Editing a minibinder against the ferric uptake regulation protein

The target is the bacterial ferric uptake regulation protein: MKFTLNPVEFFRILRLPVNLKAHFLGKEEKTFIEFLRRTGQKVTRARCLVLEEVYRHHDHFDAEALYQRLEKRRAGVSRATVYRTLSLLDRSGLVRKMDLGEARSLYEHVLGHPHHDHLICVSCGRIFEFEHPGIEEIQNQICAQHGFEMHSHTQQIFGRCRDCRAGRSPAETS

The starting design is a 66-residue minibinder: PNNEENSDEEIERLMQLAERMAKRYIKRGYSYDEAWSLAMRFIILMLYWGYSVADIEEEEAEEAAQ

Predicted complex (target, then binder):
Amino acid sequence: MKFTLNPVEFFRILRLPVNLKAHFLGKEEKTFIEFLRRTGQKVTRARCLVLEEVYRHHDHFDAEALYQRLEKRRAGVSRATVYRTLSLLDRSGLVRKMDLGEARSLYEHVLGHPHHDHLICVSCGRIFEFEHPGIEEIQNQICAQHGFEMHSHTQQIFGRCRDCRAGRSPAETS
Amino acid sequence: PNNEENSDEEIERLMQLAERMAKRYIKRGYSYDEAWSLAMRFIILMLYWGYSVADIEEEEAEEAAQ
């Protein structure tokens, strides 16, 4: 969750005791600052800008794509800071990292986004999101059979999309 | 018991700080609403973390000098 503040609202918020000011922070911001506090990490504007950009869009991205978005905005955040902050966000549980082979990793934010599983085309790289209650039921049954307490899960299905199976490609002639 | 309120002087300083940060973000290409939101949310985060107004001003001044 996130909302846009205006200066009038900010003025009013500043008059509140500190604990009440926190009600105007998003859960991702509170989670991140609590993680930074717990691990002795400094709260910096650069890290906050990375967090903001990660939570601006509900999509998958790699670290370089995130850096390019921040560079396009002229945020003043180095590539190294982007990579280090994504590591912190992963450790705090605010992003989910997916390793796709060929030393390639994708990320997506966790809060405010429903869990979803992925179909991944190995030919073209397209990602299709899906969810099905029946999968969750089966996963719960398996956990129960093993006495396992499930905290989280992800499911990735690798295959070929409809277009790739049909042999479709960009037009070769016009 | 230690949830202190900002004084009127501190509030004025924080408002001026937010404006300076927002103007810098606007020059970088952020919209008016985005720039102010980023500046104001950062200040609230720093206050929540326990930084003083002077500490936040010092942090902003260091970044502005880069």
């Amino acid at each position: 969750m996130k909302f846009t503040l205006n200066p009038v609202e900010f003025f009013r918020i500043l008059r509140l005791p500190v604990n009440l000011k926190a009600h105007f922070l998003g859960k991702e911001e509170k989670t991140f600052i609590e993680f930074l506090r717990r691990t002795g990490q400094k709260v910096t504007r650069a890290r906050c800008l990375v967090l903001e950009e990660v939570y601006r869009h509900h999509d998958h991205f790699d670290a370089e794509a995130l850096y390019q978005r921040l560079e396009k905005r002229r945020a003043g955040v180095s590539r190294a800071t982007v990579y280090r902050t994504l590591s912190l966000l992963d450790r705090s549980g605010l992003v989910r990292k997916m390793d796709l082979g060929e030393a390639r990793s994708l990320y997506e934010h966790v809060l405010g986004h429903p869990h979803h599983d992925h179909l991944i085309c190995v030919s073209c790289g397209r990602i299709f999101e899906f969810e099905h209650p029946g999968i969750e039921e089966i996963q719960n049954q398996i956990c129960a059979q093993h006495g396992f307490e499930m905290h989280s899960h992800t499911q990735q299905i690798f295959g070929r999309c409809r277009d790739c199976r049909a042999g479709r490609s960009p037009a070769e002639t016009s | 018991p230690n949830n202190e309120e900002n004084s009127d002087e501190e509030i004025e300083r924080l408002m001026q700080l937010a404006e300076r940060m927002a103007k810098r973000y606007i020059k970088r290409g952020y919209s008016y609403d985005e720039a102010w939101s980023l500046a104001m949310r950062f200040i609230i985060l720093m206050l929540y973390w326990g930084y003083s107004v002077a500490d936040i001003e010092e942090e902003e001044a260091e970044e502005a000098a880069q």

Every structure and binding outcome here was computed, and nothing was measured.

The first trial was A18V, in the binder's first helix, where alanine rested against the target's F10. Predicted affinity was essentially unchanged, and the starting design remained the baseline. Valine met the same ring while the binder's M15 lost touch with the target's P7, so the extra bulk seemed to add little.

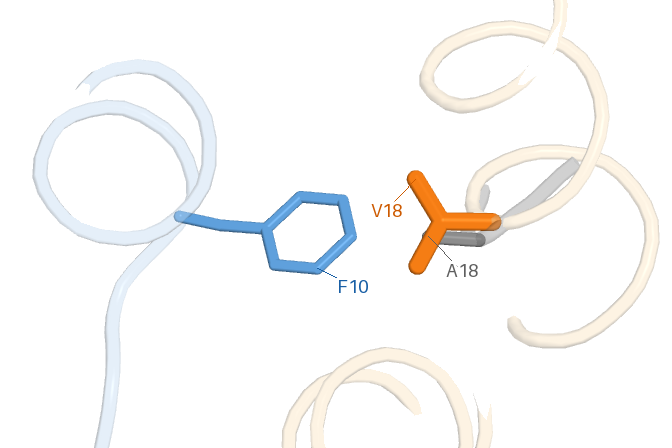
A18V beside the target's F10, with the old side chain in gray, the new one in orange and target residues in blue. Throughout, dashed lines are the polar contacts of just the one model drawn; the text goes by what most predictions agree on, which may be fewer bonds.

L38M changed a leucine in the second helix that lay against the target's L49 and E52. The calculation had no real preference, so leucine stayed. Methionine kept the L49 contact and its backbone hydrogen-bonded to the target's R45, but the binder's E63 lost its salt bridge to that arginine, perhaps an even trade.

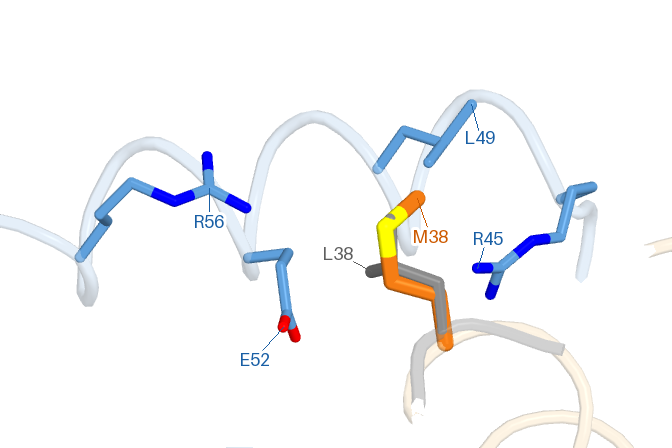
L38M with the target's R45, L49, E52 and R56.

R28K replaced a first-helix arginine that touched the target's R74 and A75, hydrogen-bonded to the A75 backbone and sat near the target's positively charged R45. The edit was computed to be neutral and was set aside. Lysine kept the R74 contact and the nearby like charge but let go of A75, suggesting that this hydrogen bond mattered little.

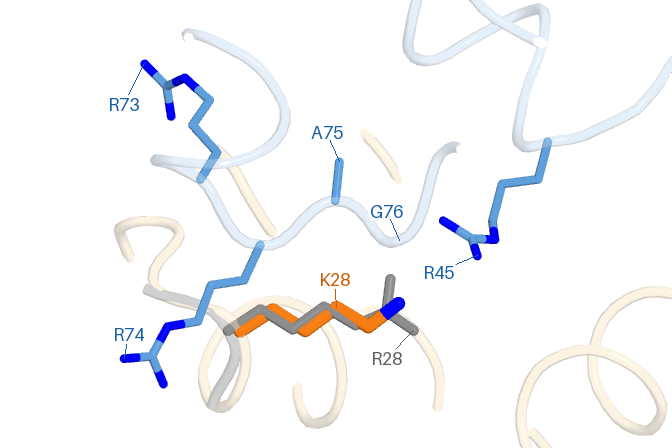
R28K with the target's R45 and residues R73 to G76.

Next came I44Y, at a second-helix isoleucine nestled among the target's F10, I13, K21 and L25. Predicted affinity decreased sharply, and the edit was rejected. The model could not place the binder with confidence, so there were no reliable new contacts to read. A large ring with a polar tip may simply not fit this mostly hydrophobic site.

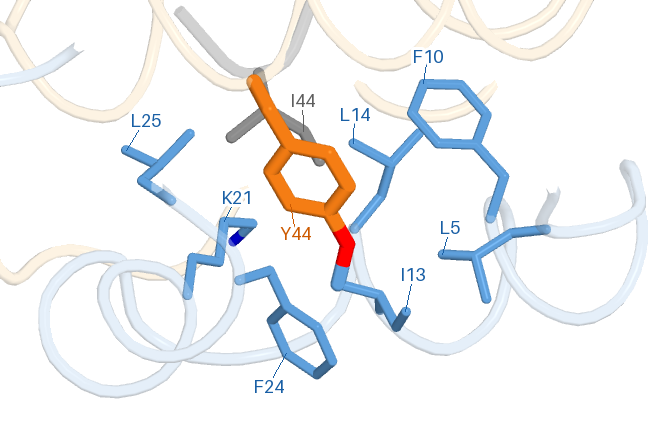
I44Y among target residues including F10, I13, K21 and L25.

M40Q, one turn earlier, changed a methionine lying against the target's L5, N6 and F10. This edit was expected to enhance affinity and joined the baseline. Glutamine still touched L5 and F10, and added a hydrogen bond to the L5 backbone. Loops often leave backbone groups free to pair, which probably suits an amide.

Other contacts shifted too. The binder's D33 and S37 gained hydrogen bonds to the target's T4 and F3, and the binder's R41 exchanged its bond to F3 for a salt bridge with the target's E52. The binder's N6 and W36 lost contacts with the target's K21 and P7.

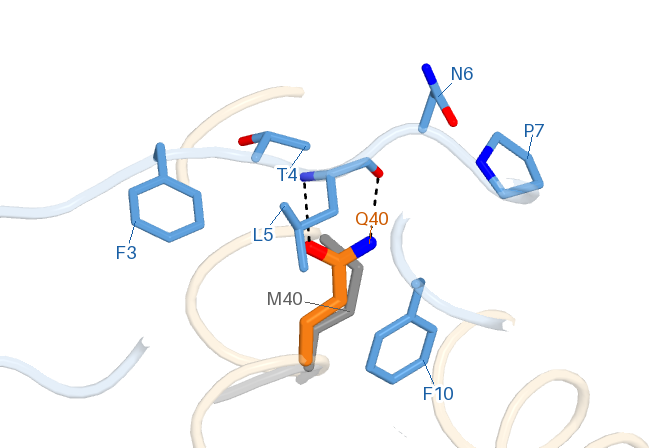
M40Q with the target's F3 to P7 and F10.

F42Q replaced a second-helix phenylalanine that leaned on the target's T44, R45 and C48. The calculation favored it, and it was carried forward alongside M40Q. Glutamine retained only the C48 contact, while the binder's Y25 reached the target's L49. The contacts do not clearly explain the gain, though a flexible polar side chain may sit more easily beside threonine and arginine.

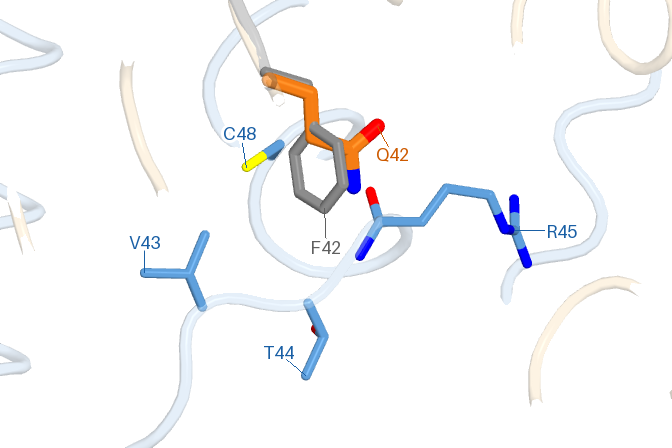
F42Q with the target's V43, T44, R45 and C48.

D33E lengthened a second-helix aspartate whose backbone hydrogen-bonded to the target's T4. Predicted affinity held steady, and the baseline kept aspartate. Glutamate made the same bond, which plausibly depends little on side-chain length because it comes from the main chain.

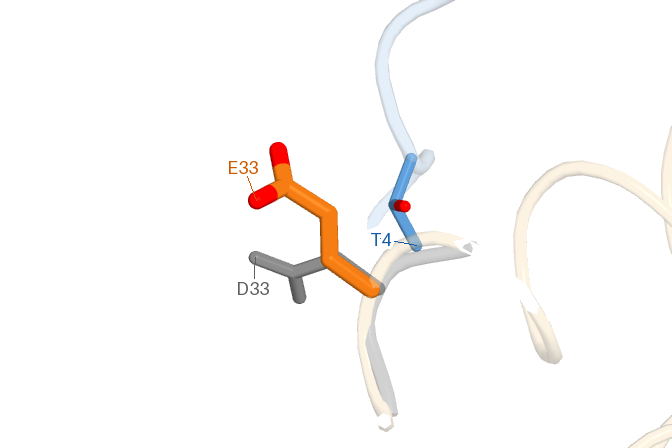
D33E beside the target's T4.

E12Q removed the charge from a first-helix glutamate that only grazed the target's F11. By the model, the binder was about as likely to bind as before, so the edit was not kept. Glutamine was just as peripheral, and a new hydrogen bond from the binder's R28 to the backbone of the target's R74 brought no evident benefit.

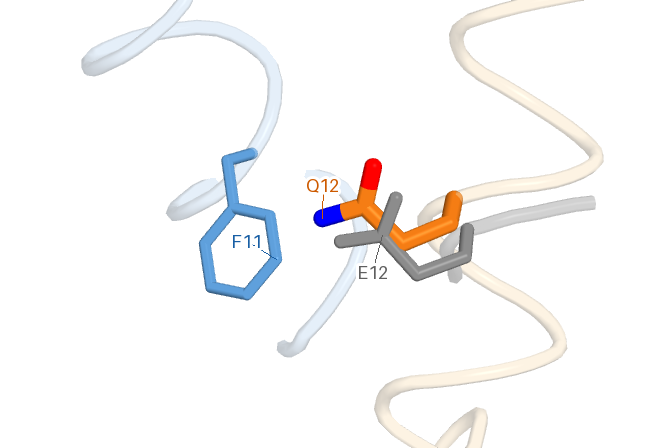
E12Q beside the target's F11.

R41T shortened a second-helix arginine that formed salt bridges with the target's E29 and E52 and lay against the target's similarly charged K2. The calculation strongly disfavored the edit, and arginine stayed. Threonine touched the target's M1 and E29 but made neither bridge, and the binder's Y48 and W49 also lost contacts. A long, positive side chain appears important between these glutamates.

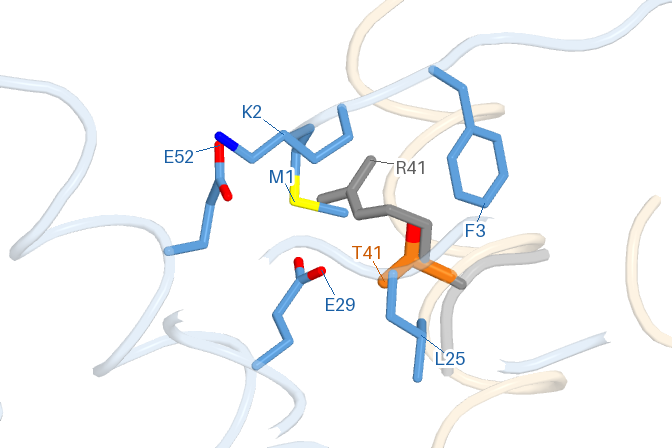
R41T with the target's M1, K2, F3, L25, E29 and E52.

Y25I changed a first-helix tyrosine resting on the target's R45 and L49. Predicted affinity barely moved, and the baseline stood. Isoleucine touched only R45, but the binder's Y30 picked up L49 and its Q42 hydrogen-bonded to R45. Neighbors may have made up for the missing ring.

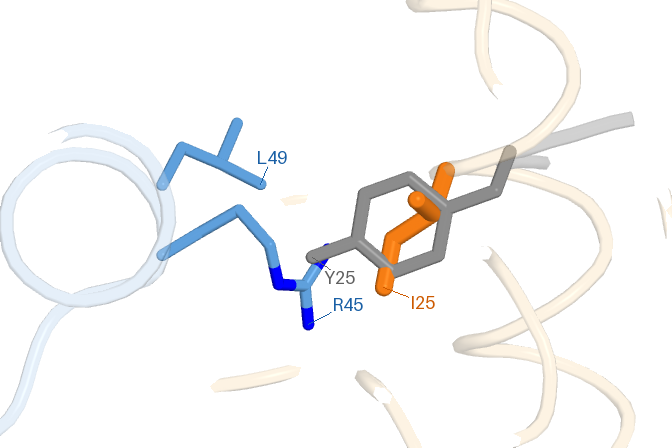
Y25I with the target's R45 and L49.

L45R put a charge in the second helix, where leucine touched the target's L25, E29 and I33. The result was computed to be neutral, and the edit was dropped. Arginine formed salt bridges with the target's E29 and E52 and touched I33 and C48. However, it left L25, and the binder's E34 lost its bridges to the target's R56 and R73, so gains and losses may have canceled.

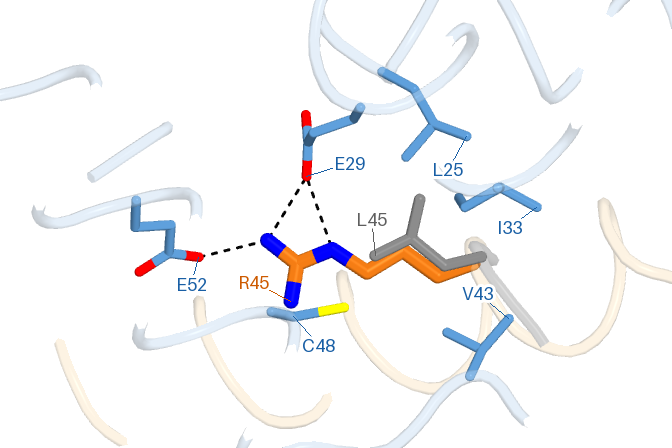
L45R with the target's L25, E29, I33, V43, C48 and E52.

Y48W enlarged a second-helix tyrosine that contacted the target's V18, A22, L25, K30, I33 and E34, and hydrogen-bonded to that glutamate. The edit was expected to reduce affinity, so tyrosine was retained. Tryptophan kept most of the packing and gained a backbone hydrogen bond to the target's R37, but lost E34 altogether. The binder's M46 also left the target's V43. Tyrosine's size and hydroxyl probably suit this partly charged surface better.

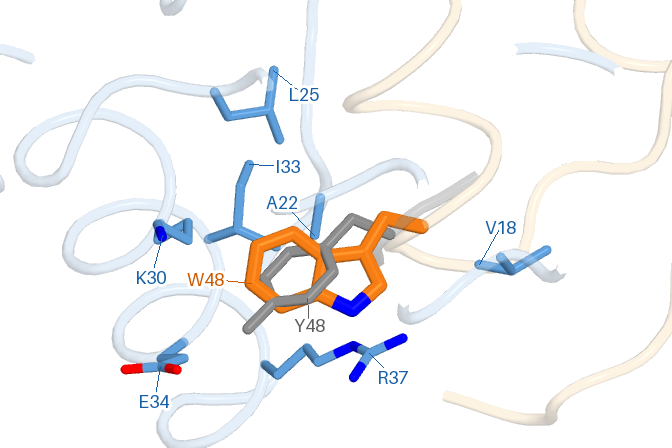
Y48W with the target's V18, A22, L25, K30, I33, E34 and R37.

E5S, in the binder's opening loop, replaced a glutamate touching the target's P17. The calculation was indifferent, and the baseline did not change. Serine hydrogen-bonded to the backbone of the target's R15 instead, apparently swapping one modest contact for another.

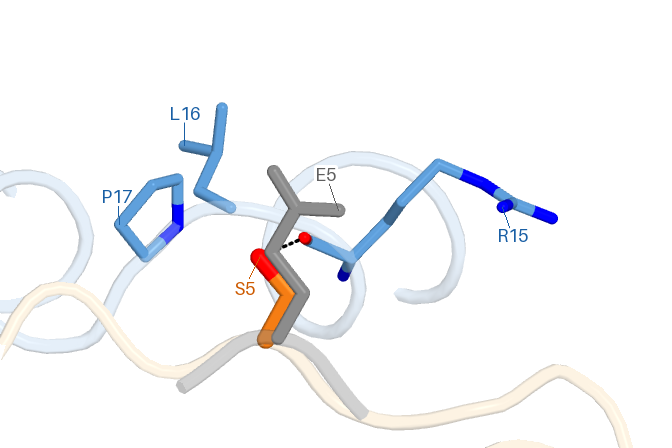
E5S with the target's R15, L16 and P17.

N3A changed an asparagine in the same loop that by then had no consistent contact with the target. Predicted affinity stayed level, and the edit was left out. Alanine merely brushed the target's P17 and V18, suggesting that this position contributes little.

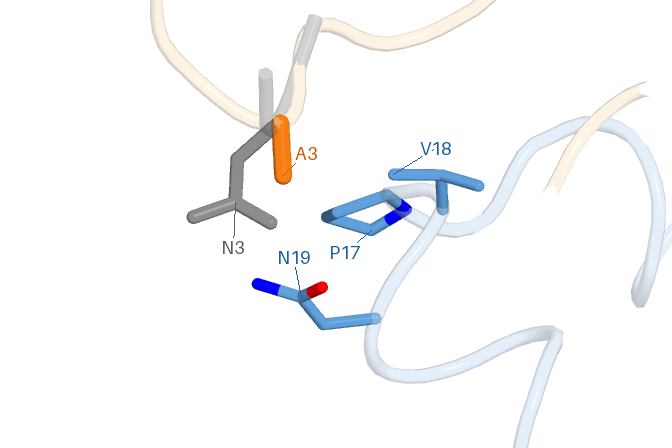
N3A with the target's P17, V18 and N19.

L45M returned to the leucine set against the target's L25, E29 and I33. Predicted affinity increased, and methionine entered the baseline. It preserved those contacts and extended to the target's C48, while the binder's R41 settled against L25. Arginine had also reached C48 without a predicted gain, so the advantage may lie in getting there while staying uncharged and keeping L25.

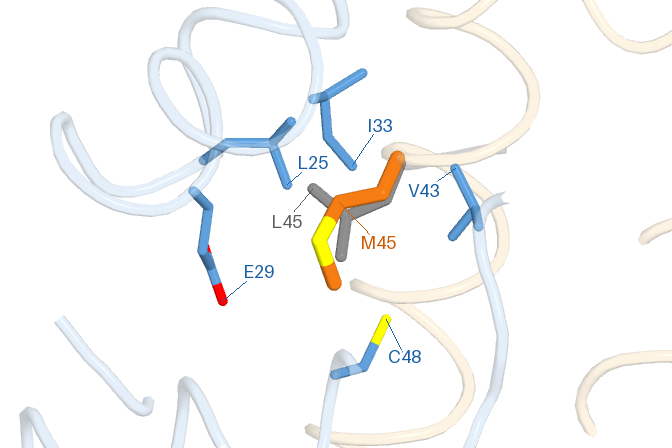
L45M with the target's L25, E29, I33, V43 and C48.

S37G removed a second-helix serine side chain that only skimmed the target's K2, F3 and T4. The model rated binding about equally likely, and serine stayed. Glycine still brushed F3 and T4, although the binder's W36 lost T4. The serine seemed to be doing little at the interface.

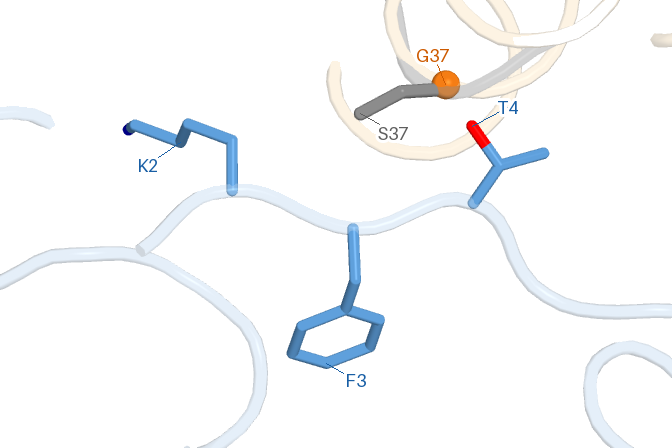
S37G with the target's K2, F3 and T4.

M45I replaced the new methionine, which touched the target's L25, E29, I33 and C48. This was computed to be unfavorable, and methionine remained. Isoleucine kept those partners and added the target's V43, but the binder's M46 lost V43 and its R41 lost L25. The reason is uncertain, though branching close to the backbone may disturb neighbors that a flexible methionine accommodates.

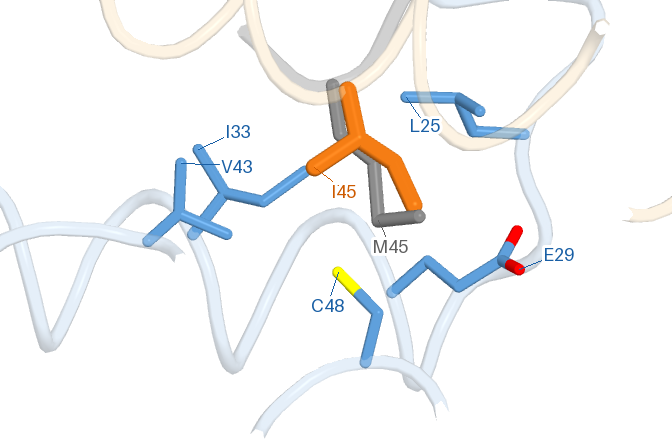
M45I with the target's L25, E29, I33, V43 and C48.

The best design overall carried M40Q/F42Q/L45M. Its interface was modelled with confidence, and the calculation strongly favored it over the start.

Its sequence is: PNNEENSDEEIERLMQLAERMAKRYIKRGYSYDEAWSLAQRQIIMMLYWGYSVADIEEEEAEEAAQ

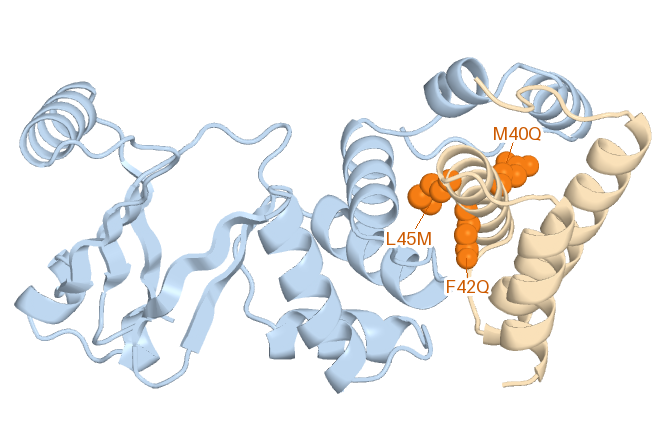
The final complex, with the target in pale blue, the binder in pale orange and side chains that differ from the start as orange spheres.

For this target, the predictions favor a second helix that mixes fitted hydrophobic side chains with well-placed polar ones. On the binder, they favor I44 against the target's F10 and L25, a flexible, uncharged M45 reaching from the target's L25 to C48, and Y48 with its hydroxyl near the target's E34. They also favor R41 between the target's E29 and E52, Q40 pairing with the backbone of the target's L5, and Q42 beside the target's C48.

The modelled interface also includes the binder's I11, L14 and M15 on the target's hydrophobic F10, F11 and L14, the binder's W49 near the target's I33 and V43, and acidic binder residues paired with the target's R15, K42, R45, R56 and R73. These side chains were never edited, so their importance is untested.

The predictions argue most strongly against tyrosine at binder position 44 and threonine at 41, and also against tryptophan at 48 and isoleucine in place of methionine at 45. The substitutions tried at positions 3, 5, 12, 18, 25, 28, 33, 37 and 38 made little computed difference. A new salt bridge or a longer list of contacts was not enough on its own to raise predicted affinity, so an edit is best judged together with what happens to its neighbors.